# Mutating a nanobody against a LexA repressor DNA-binding domain-containing protein

The target is a LexA repressor DNA-binding domain-containing protein from Streptomyces sp. L-9-10.

Target sequence: MPRGLSDEYLAFLSAVYVRVVEVGQRAPIQDLEQVTGTKQATLKGHLRAARQRGFLTKVEGKAGGQLTDKAHNILKRIQPGGTTAEDAR

Starting nanobody, numbered sequentially along the chain: QVQLVESGGGLVQAGGSLRLSCAASGSISNAAEMGWYRQAPGKQRELVATIILRRITYYADSVKGRFTISRDNAKNTVYLQMNSLKPEDTAVYYCRHVDLRDHELYQYWGQGTQVTVSS

A model of the two together, with the target as the first chain:
Amino acid sequence: MPRGLSDEYLAFLSAVYVRVVEVGQRAPIQDLEQVTGTKQATLKGHLRAARQRGFLTKVEGKAGGQLTDKAHNILKRIQPGGTTAEDAR
Amino acid sequence: QVQLVESGGGLVQAGGSLRLSCAASGSISNAAEMGWYRQAPGKQRELVATIILRRITYYADSVKGRFTISRDNAKNTVYLQMNSLKPEDTAVYYCRHVDLRDHELYQYWGQGTQVTVSS
Repeated sequence: MPRGLSDEYLAFLSAVYVRVVEVGQRAPIQDLEQVTGTKQATLKGHLRAARQRGFLTKVEGKAGGQLTDKAHNILKRIQPGGTTAEDAR
Repeated sequence: QVQLVESGGGLVQAGGSLRLSCAASGSISNAAEMGWYRQAPGKQRELVATIILRRITYYADSVKGRFTISRDNAKNTVYLQMNSLKPEDTAVYYCRHVDLRDHELYQYWGQGTQVTVSS
């Protein structure tokens, strides 16, 4: 639903998710739930929406993915001069 | 409603140390990201260090090994320990929090604290 899921929200959620998976955290969706207060089933739906809307790539049958150029462009607008975890590897 | 208050800036000689603090006040929620940015005169604001989901740290290349970001697990307070300071670190340092709640993104900035490193 358009009113519930902004581009900025999905892009940033995806960026956090990618970083958590990359550093080897065992329960990335649980970590997101604990900090955001959003239930795990809902977060999984949000990440699915992020993939459908072109912010996050998918890995079949596995957690993870990579941020797309579309997501990076949004993140640059909301984090002036900042970076995601991608360059920190 | 969150208000961020930075403290700990000041004048210090090159090679010295400062510890910045950023306290959140008002309505408190767990931030998905907490971090420090800086802006020197005539330059764009740049990321210095950040903590994601209370545990994952990230540093700009220019400060790695000299600066340490940390947080108080019981509070939404974030610290930046700055060691081996250089004149190039002179800037206004801003605290930023990003909350993900109600399926929206909310970001908050502090007013900034001046750090001046003399040679």

All structures and binding outcomes here were computed, with no affinity measurements behind them.

## V98->W

The binder's V98, in CDR3, rested against target F12. Predicted affinity after V98->W stood below that of the starting design, so the mutation was dropped. The tryptophan met target R19 in a different binding pose, suggesting that its ring was too bulky for the space beside F12.

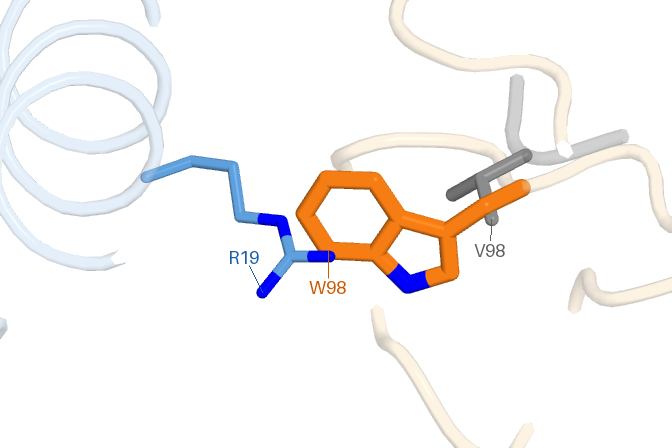
V98->W near target R19, with the old binder overlaid on the new pose, the old side chain gray, the new one orange and target residues blue. These views use one predicted model apiece and draw its polar contacts as dashes; the text follows the consensus of the predictions, so the two can differ.

## T50->A and R54->H

In CDR2, T50 had no persistent target contact, while R54 leaned on target V35. This mutant seemed, in the prediction, to bind less strongly than the best design so far. Neither new residue held a contact, the pose shifted, and hydrogen bonds to target Q25 and I78 disappeared. Histidine may have lacked arginine's reach, though neither mutation was tested alone.

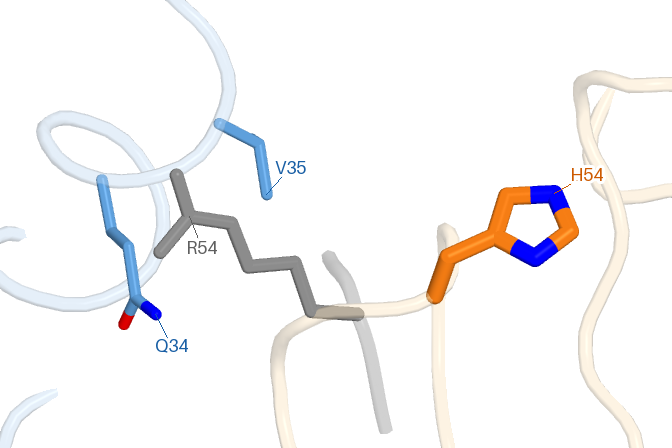
R54->H with target Q34 and V35.

## L53->F

L53 in CDR2 nestled among target V16, V20, D31, L32 and V35. Versus the best design so far, L53->F was predicted to bind far worse. The pose shifted, placing the ring against target F12, A15, V16 and L75. The mostly aliphatic original site probably suited a branched leucine better than a larger, flat ring.

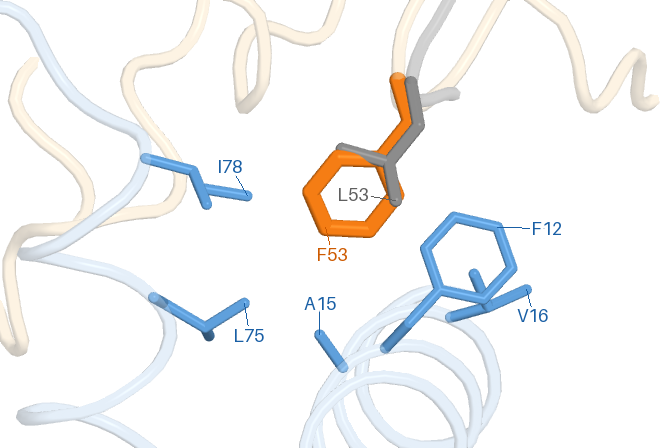
L53->F with target F12, A15, V16, L75 and I78, the old binder overlaid on the new pose.

## R55->S

R55 in CDR2 hydrogen-bonded to target Q25 and formed a salt bridge with target D31. R55->S made the binder bind better in the model, and it was kept. Serine only grazed Q25, so the contacts did not explain the gain. Possibly the arginine's bonds never repaid the cost of immobilizing and desolvating it.

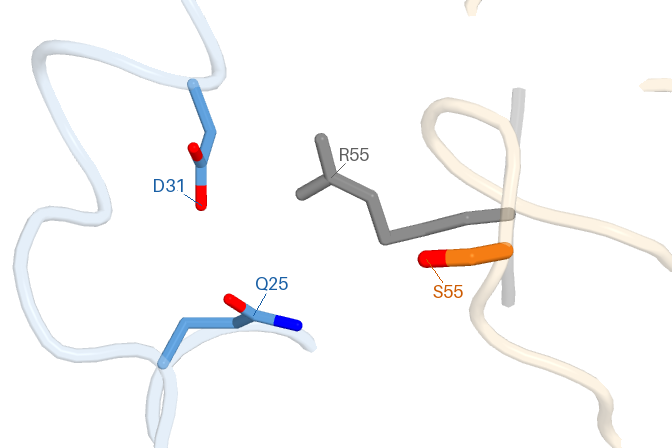
R55->S with target Q25 and D31.

## I52->T

I52 in CDR2 lay against target V16 and R19. Computed affinity after I52->T stood about level with that of the best design so far, which stayed in place. Threonine retained only R19, and the pose shifted. New contacts, including binder Y37 with target P80, may have offset losses at target V16, L32 and V35.

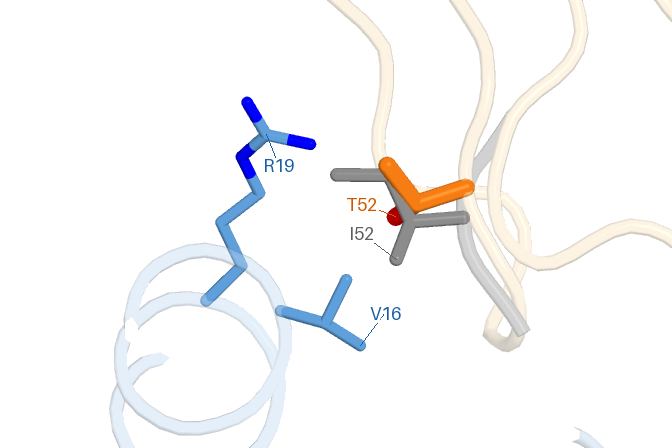
I52->T with target V16 and R19.

## E104->D

E104 in CDR3 just brushed target Y9. The E104->D mutant was predicted to bind far less strongly than the best design so far. The model could not place it reliably on the target. Aspartate keeps the charge and is only one carbon shorter, so that faint contact hardly explained the drop.

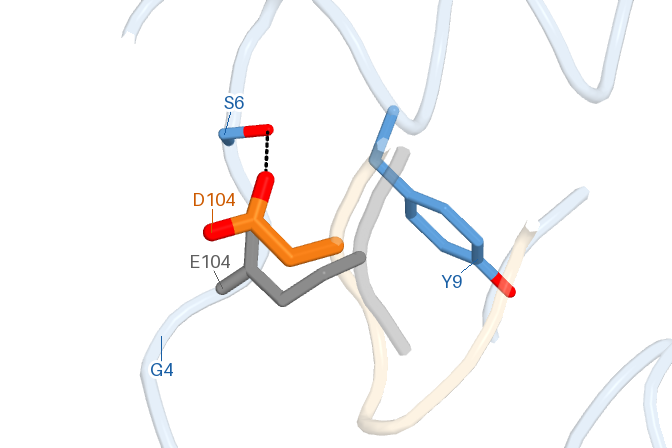
E104->D with target G4, S6 and Y9.

## N30->L

N30 in CDR1 lightly touched target Q34 and V35. Against the best design so far, N30->L bound worse in the prediction. The binder adopted another pose, with leucine skimming target Q79. Extra hydrophobicity at this edge may have encouraged a poorer docking arrangement.

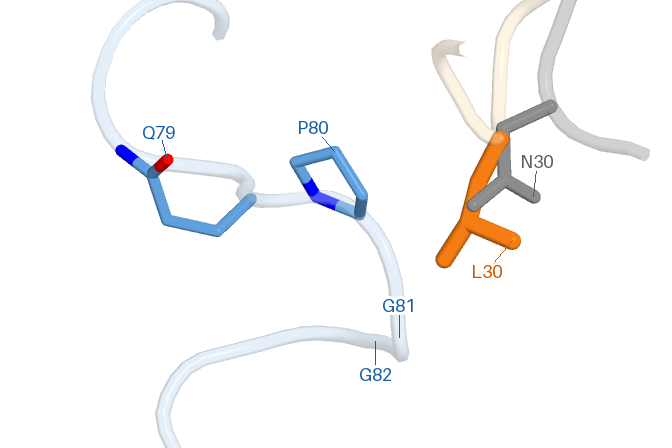
N30->L with target Q79 through G82, the old binder overlaid on the new pose.

## T50->I and R101->E

The binder's T50 now grazed target R19, and R101 in CDR3 grazed target T36. Together the mutations made modelled binding far worse, and no dependable pose emerged. Reversing a charge near the target's acidic E33 could have hurt, as could added bulk at position 50, but the effects were not separated.

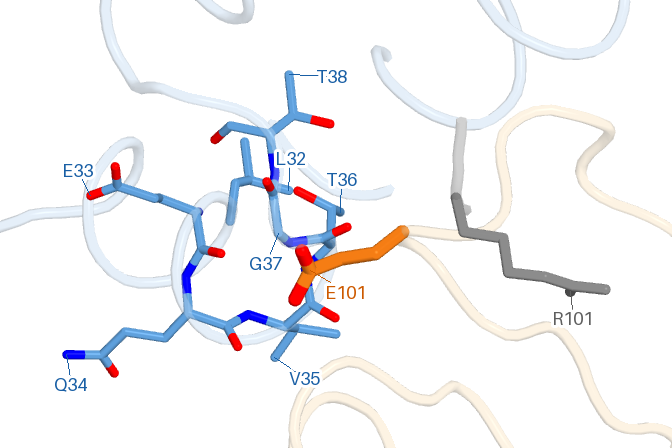
R101->E with target L32 through T38, the mutant overlaid on the earlier pose.

## R54->L

The binder's R54 still rested on target V35. Predicted affinity after R54->L stood far below that of the best design so far, and the binder's placement became uncertain. Leucine looks like a natural partner for valine, but as with histidine earlier, the site may have needed a long side chain whose polar tip could reach water.

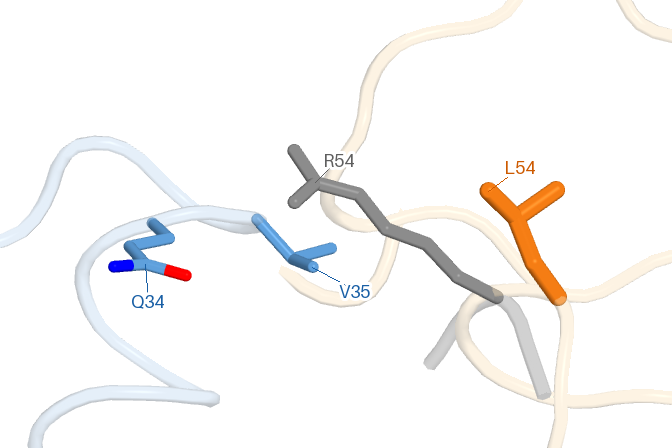
R54->L with target Q34 and V35, the mutant overlaid on the earlier pose.

## L105->H

L105 in CDR3 sat against target F12. By the calculation, the L105->H mutant seemed to bind far less strongly than the best design so far. Histidine made no lasting contact, and the shifted pose cost CDR2 contacts with target V16, V20 and L32. A polar ring was probably a poor substitute on this greasy surface.

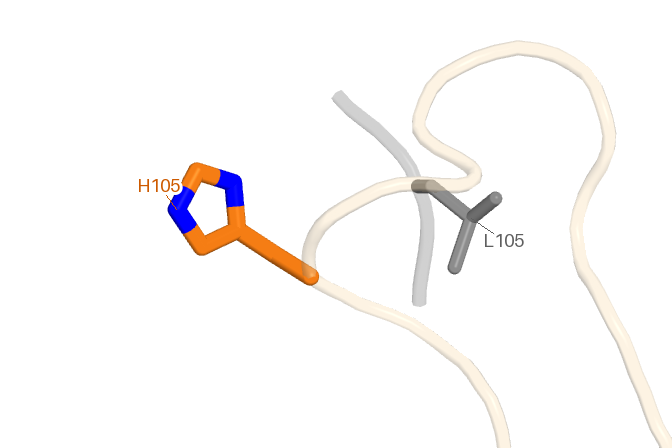
L105->H, with the old binder overlaid on the new pose and no target residue near enough to draw.

## Y58->K and D102->P

Y58 in CDR2 leaned on target R19, while D102 in CDR3 had no regular partner. Versus the best design so far, the pair was predicted to bind better, and both were carried forward.

Lysine only skimmed R19, but the backbone of P102 hydrogen-bonded to target Y9 and H46. In the shifted pose, binder H103 traded target H46 for L5, and binder L105 reached target E8. Proline may have held the loop in a helpful shape, although neither mutation can take the credit alone.

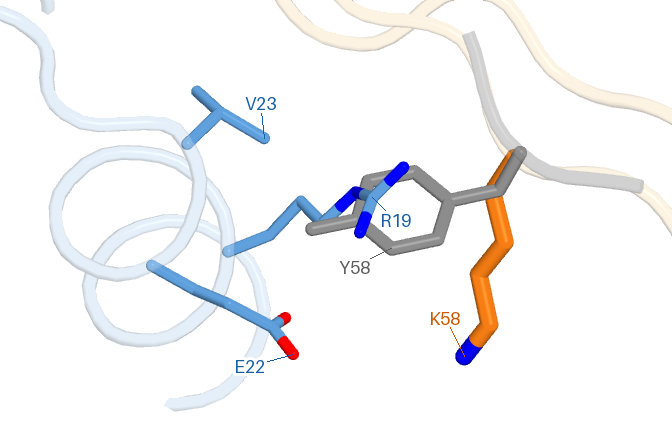
Y58->K with target R19, E22 and V23.

## P102->I and Q107->L

The binder's P102 made those backbone bonds, and Q107 in CDR3 hydrogen-bonded to the backbone of target I78. Replacing both made predicted binding far worse. Isoleucine lost steady contact, and leucine, whose side chain cannot hydrogen-bond, merely brushed I78. Losing either polar anchor could have accounted for the result.

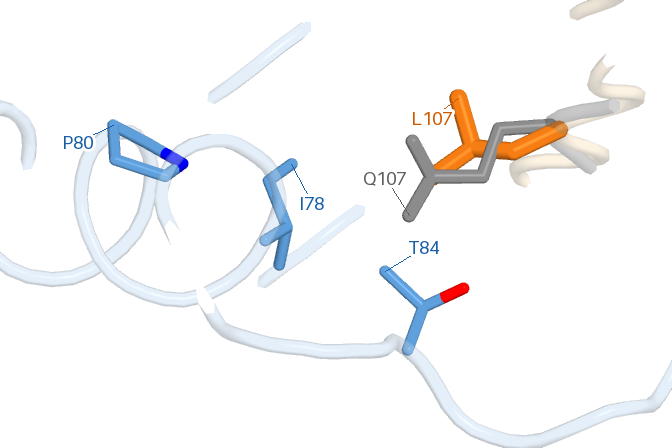
Q107->L with target I78, P80 and T84.

## E104->H

The binder's E104 now lightly touched target S6 and Y9. Modelled affinity after E104->H stood below that of the best design so far. Histidine made the same faint contacts, and binder L100 even gained target T36, so the contacts offered no explanation.

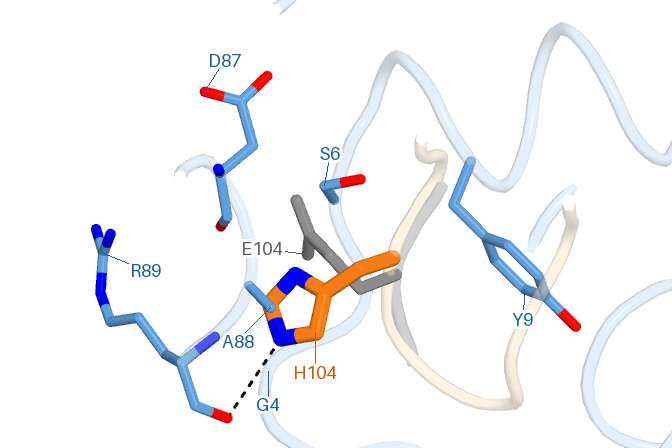
E104->H with target G4, S6, Y9 and D87 through R89.

## E104->S

This mutant replaced the same glutamate beside target S6 and Y9. It was predicted to bind less strongly than the best design so far. Serine grazed only Y9, while binder I56 lost target Q25 and binder L105 lost target E8. Since aspartate also fared badly, charge alone could not explain the preference, and glutamate may have supported the loop's shape.

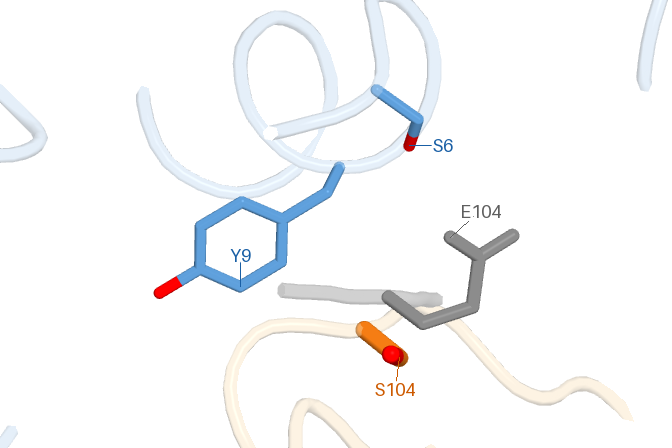
E104->S with target S6 and Y9.

## N30->L and V98->Y

The binder's N30 skimmed target Q34 and V35, and V98 contacted target F12. Versus the best design so far, this pair bound far worse in the model. Leucine touched the target only lightly and tyrosine kept F12, but the pose shifted and binder L53 lost target V16 and V20. New hydrogen bonds to target R19 and S6 apparently did not compensate. Both N30->L and an aromatic at 98 had fared poorly before, so either could have contributed.

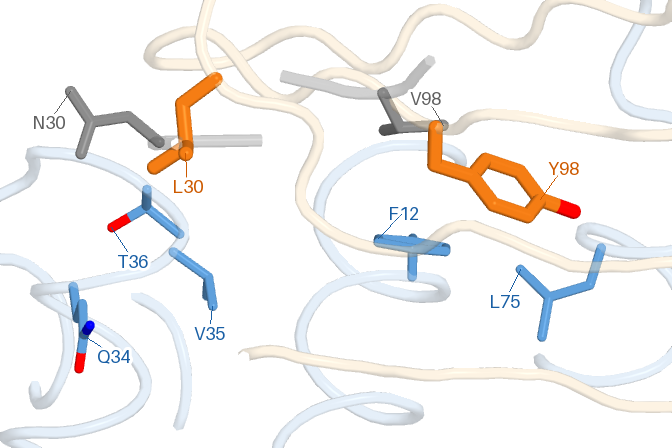
V98->Y and N30->L with target F12, Q34, V35, T36 and L75.

## I56->L

I56 in CDR2 spanned target R19, V20, V23 and Q25. I56->L made the binder's computed binding worse. Leucine retained only the two valines. The two side chains are equal in size, so isoleucine's branching near the backbone probably matched this surface more closely.

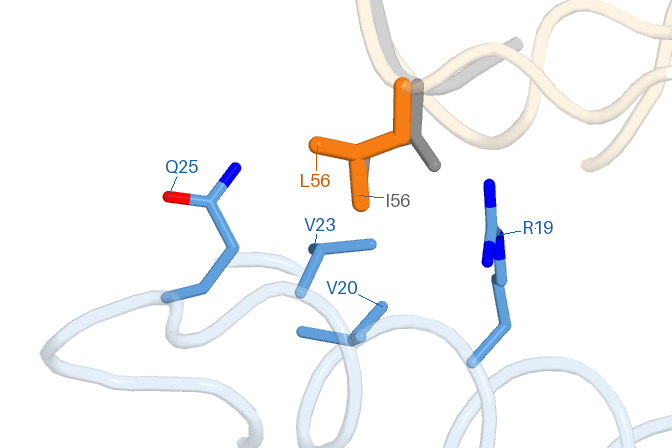
I56->L with target R19, V20, V23 and Q25.

## H103->P

H103 in CDR3 lay against target L5. Predicted affinity after H103->P stood above that of the best design so far, and the mutation was kept. Proline retained L5, and its backbone hydrogen-bonded to target S6, including a backbone-to-backbone bond. Neighboring binder P102 also settled against target Y9 and H46. Consecutive prolines likely stiffened the loop in a shape that fitted the target.

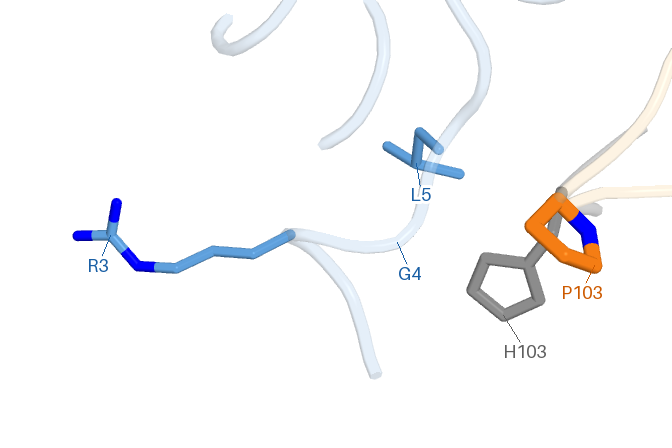
H103->P with target R3, G4 and L5.

## S29->G and P103->L

S29 in CDR1 brushed target V35, while binder P103 engaged target L5 and S6. This mutant was predicted to bind far less strongly than the best design so far. Glycine held no contact. Leucine reached target M1, G4 and L5, but the pose shifted, the S6 bonds vanished, and binder P102 lost its snug fit against target Y9 and H46. Both mutations allow more backbone freedom, so either may have loosened the interface.

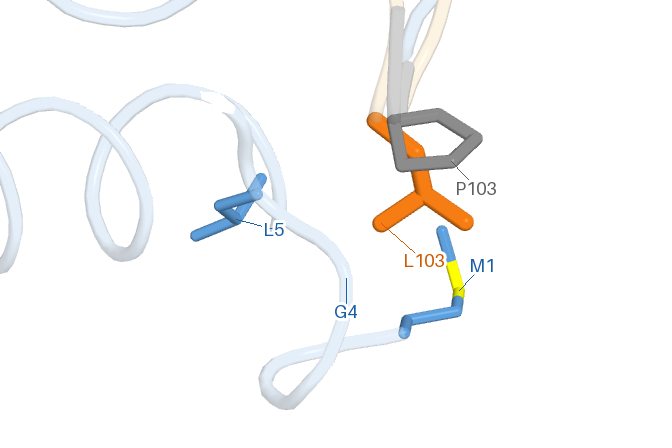
P103->L with target M1, G4 and L5.

## What this target wants from a binder

The best design overall carried R55->S, Y58->K, D102->P and H103->P. It was predicted to bind far better than the starting nanobody, with a confidently modelled interface.

Final sequence: QVQLVESGGGLVQAGGSLRLSCAASGSISNAAEMGWYRQAPGKQRELVATIILRSITKYADSVKGRFTISRDNAKNTVYLQMNSLKPEDTAVYYCRHVDLRPPELYQYWGQGTQVTVSS

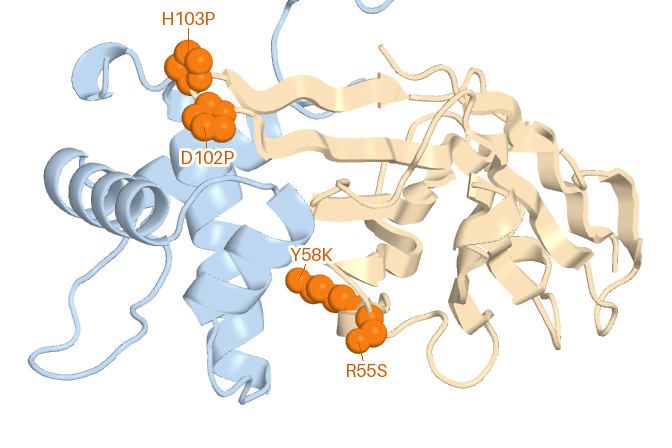
The whole final complex, with the target pale blue, the binder pale orange and the side chains that differ from the start as orange spheres.

The predictions favored closely fitting aliphatic side chains on the target's helices. In CDR2, that meant L53 among target V16, V20, L32 and V35, and I56 across target R19, V20, V23 and Q25. In CDR3, it meant V98 and L105 against target F12, alongside L100, which was never varied. Binder position 52 was more forgiving and accepted threonine.

Around that core, the predictions favored prolines at binder positions 102 and 103, presenting backbone to target S6, Y9 and H46, and a small serine at 55 over a salt-bridging arginine. They also supported keeping binder N30, R54 and E104 despite their modest contacts. Binder Q107's bond to target I78 looked worth preserving, though its role, like that of K58, was never isolated.

The changes to avoid, by these predictions, were aromatics at binder positions 53 and 98, a polar ring at 105, and leucine in place of the polar residues at 30 and 54.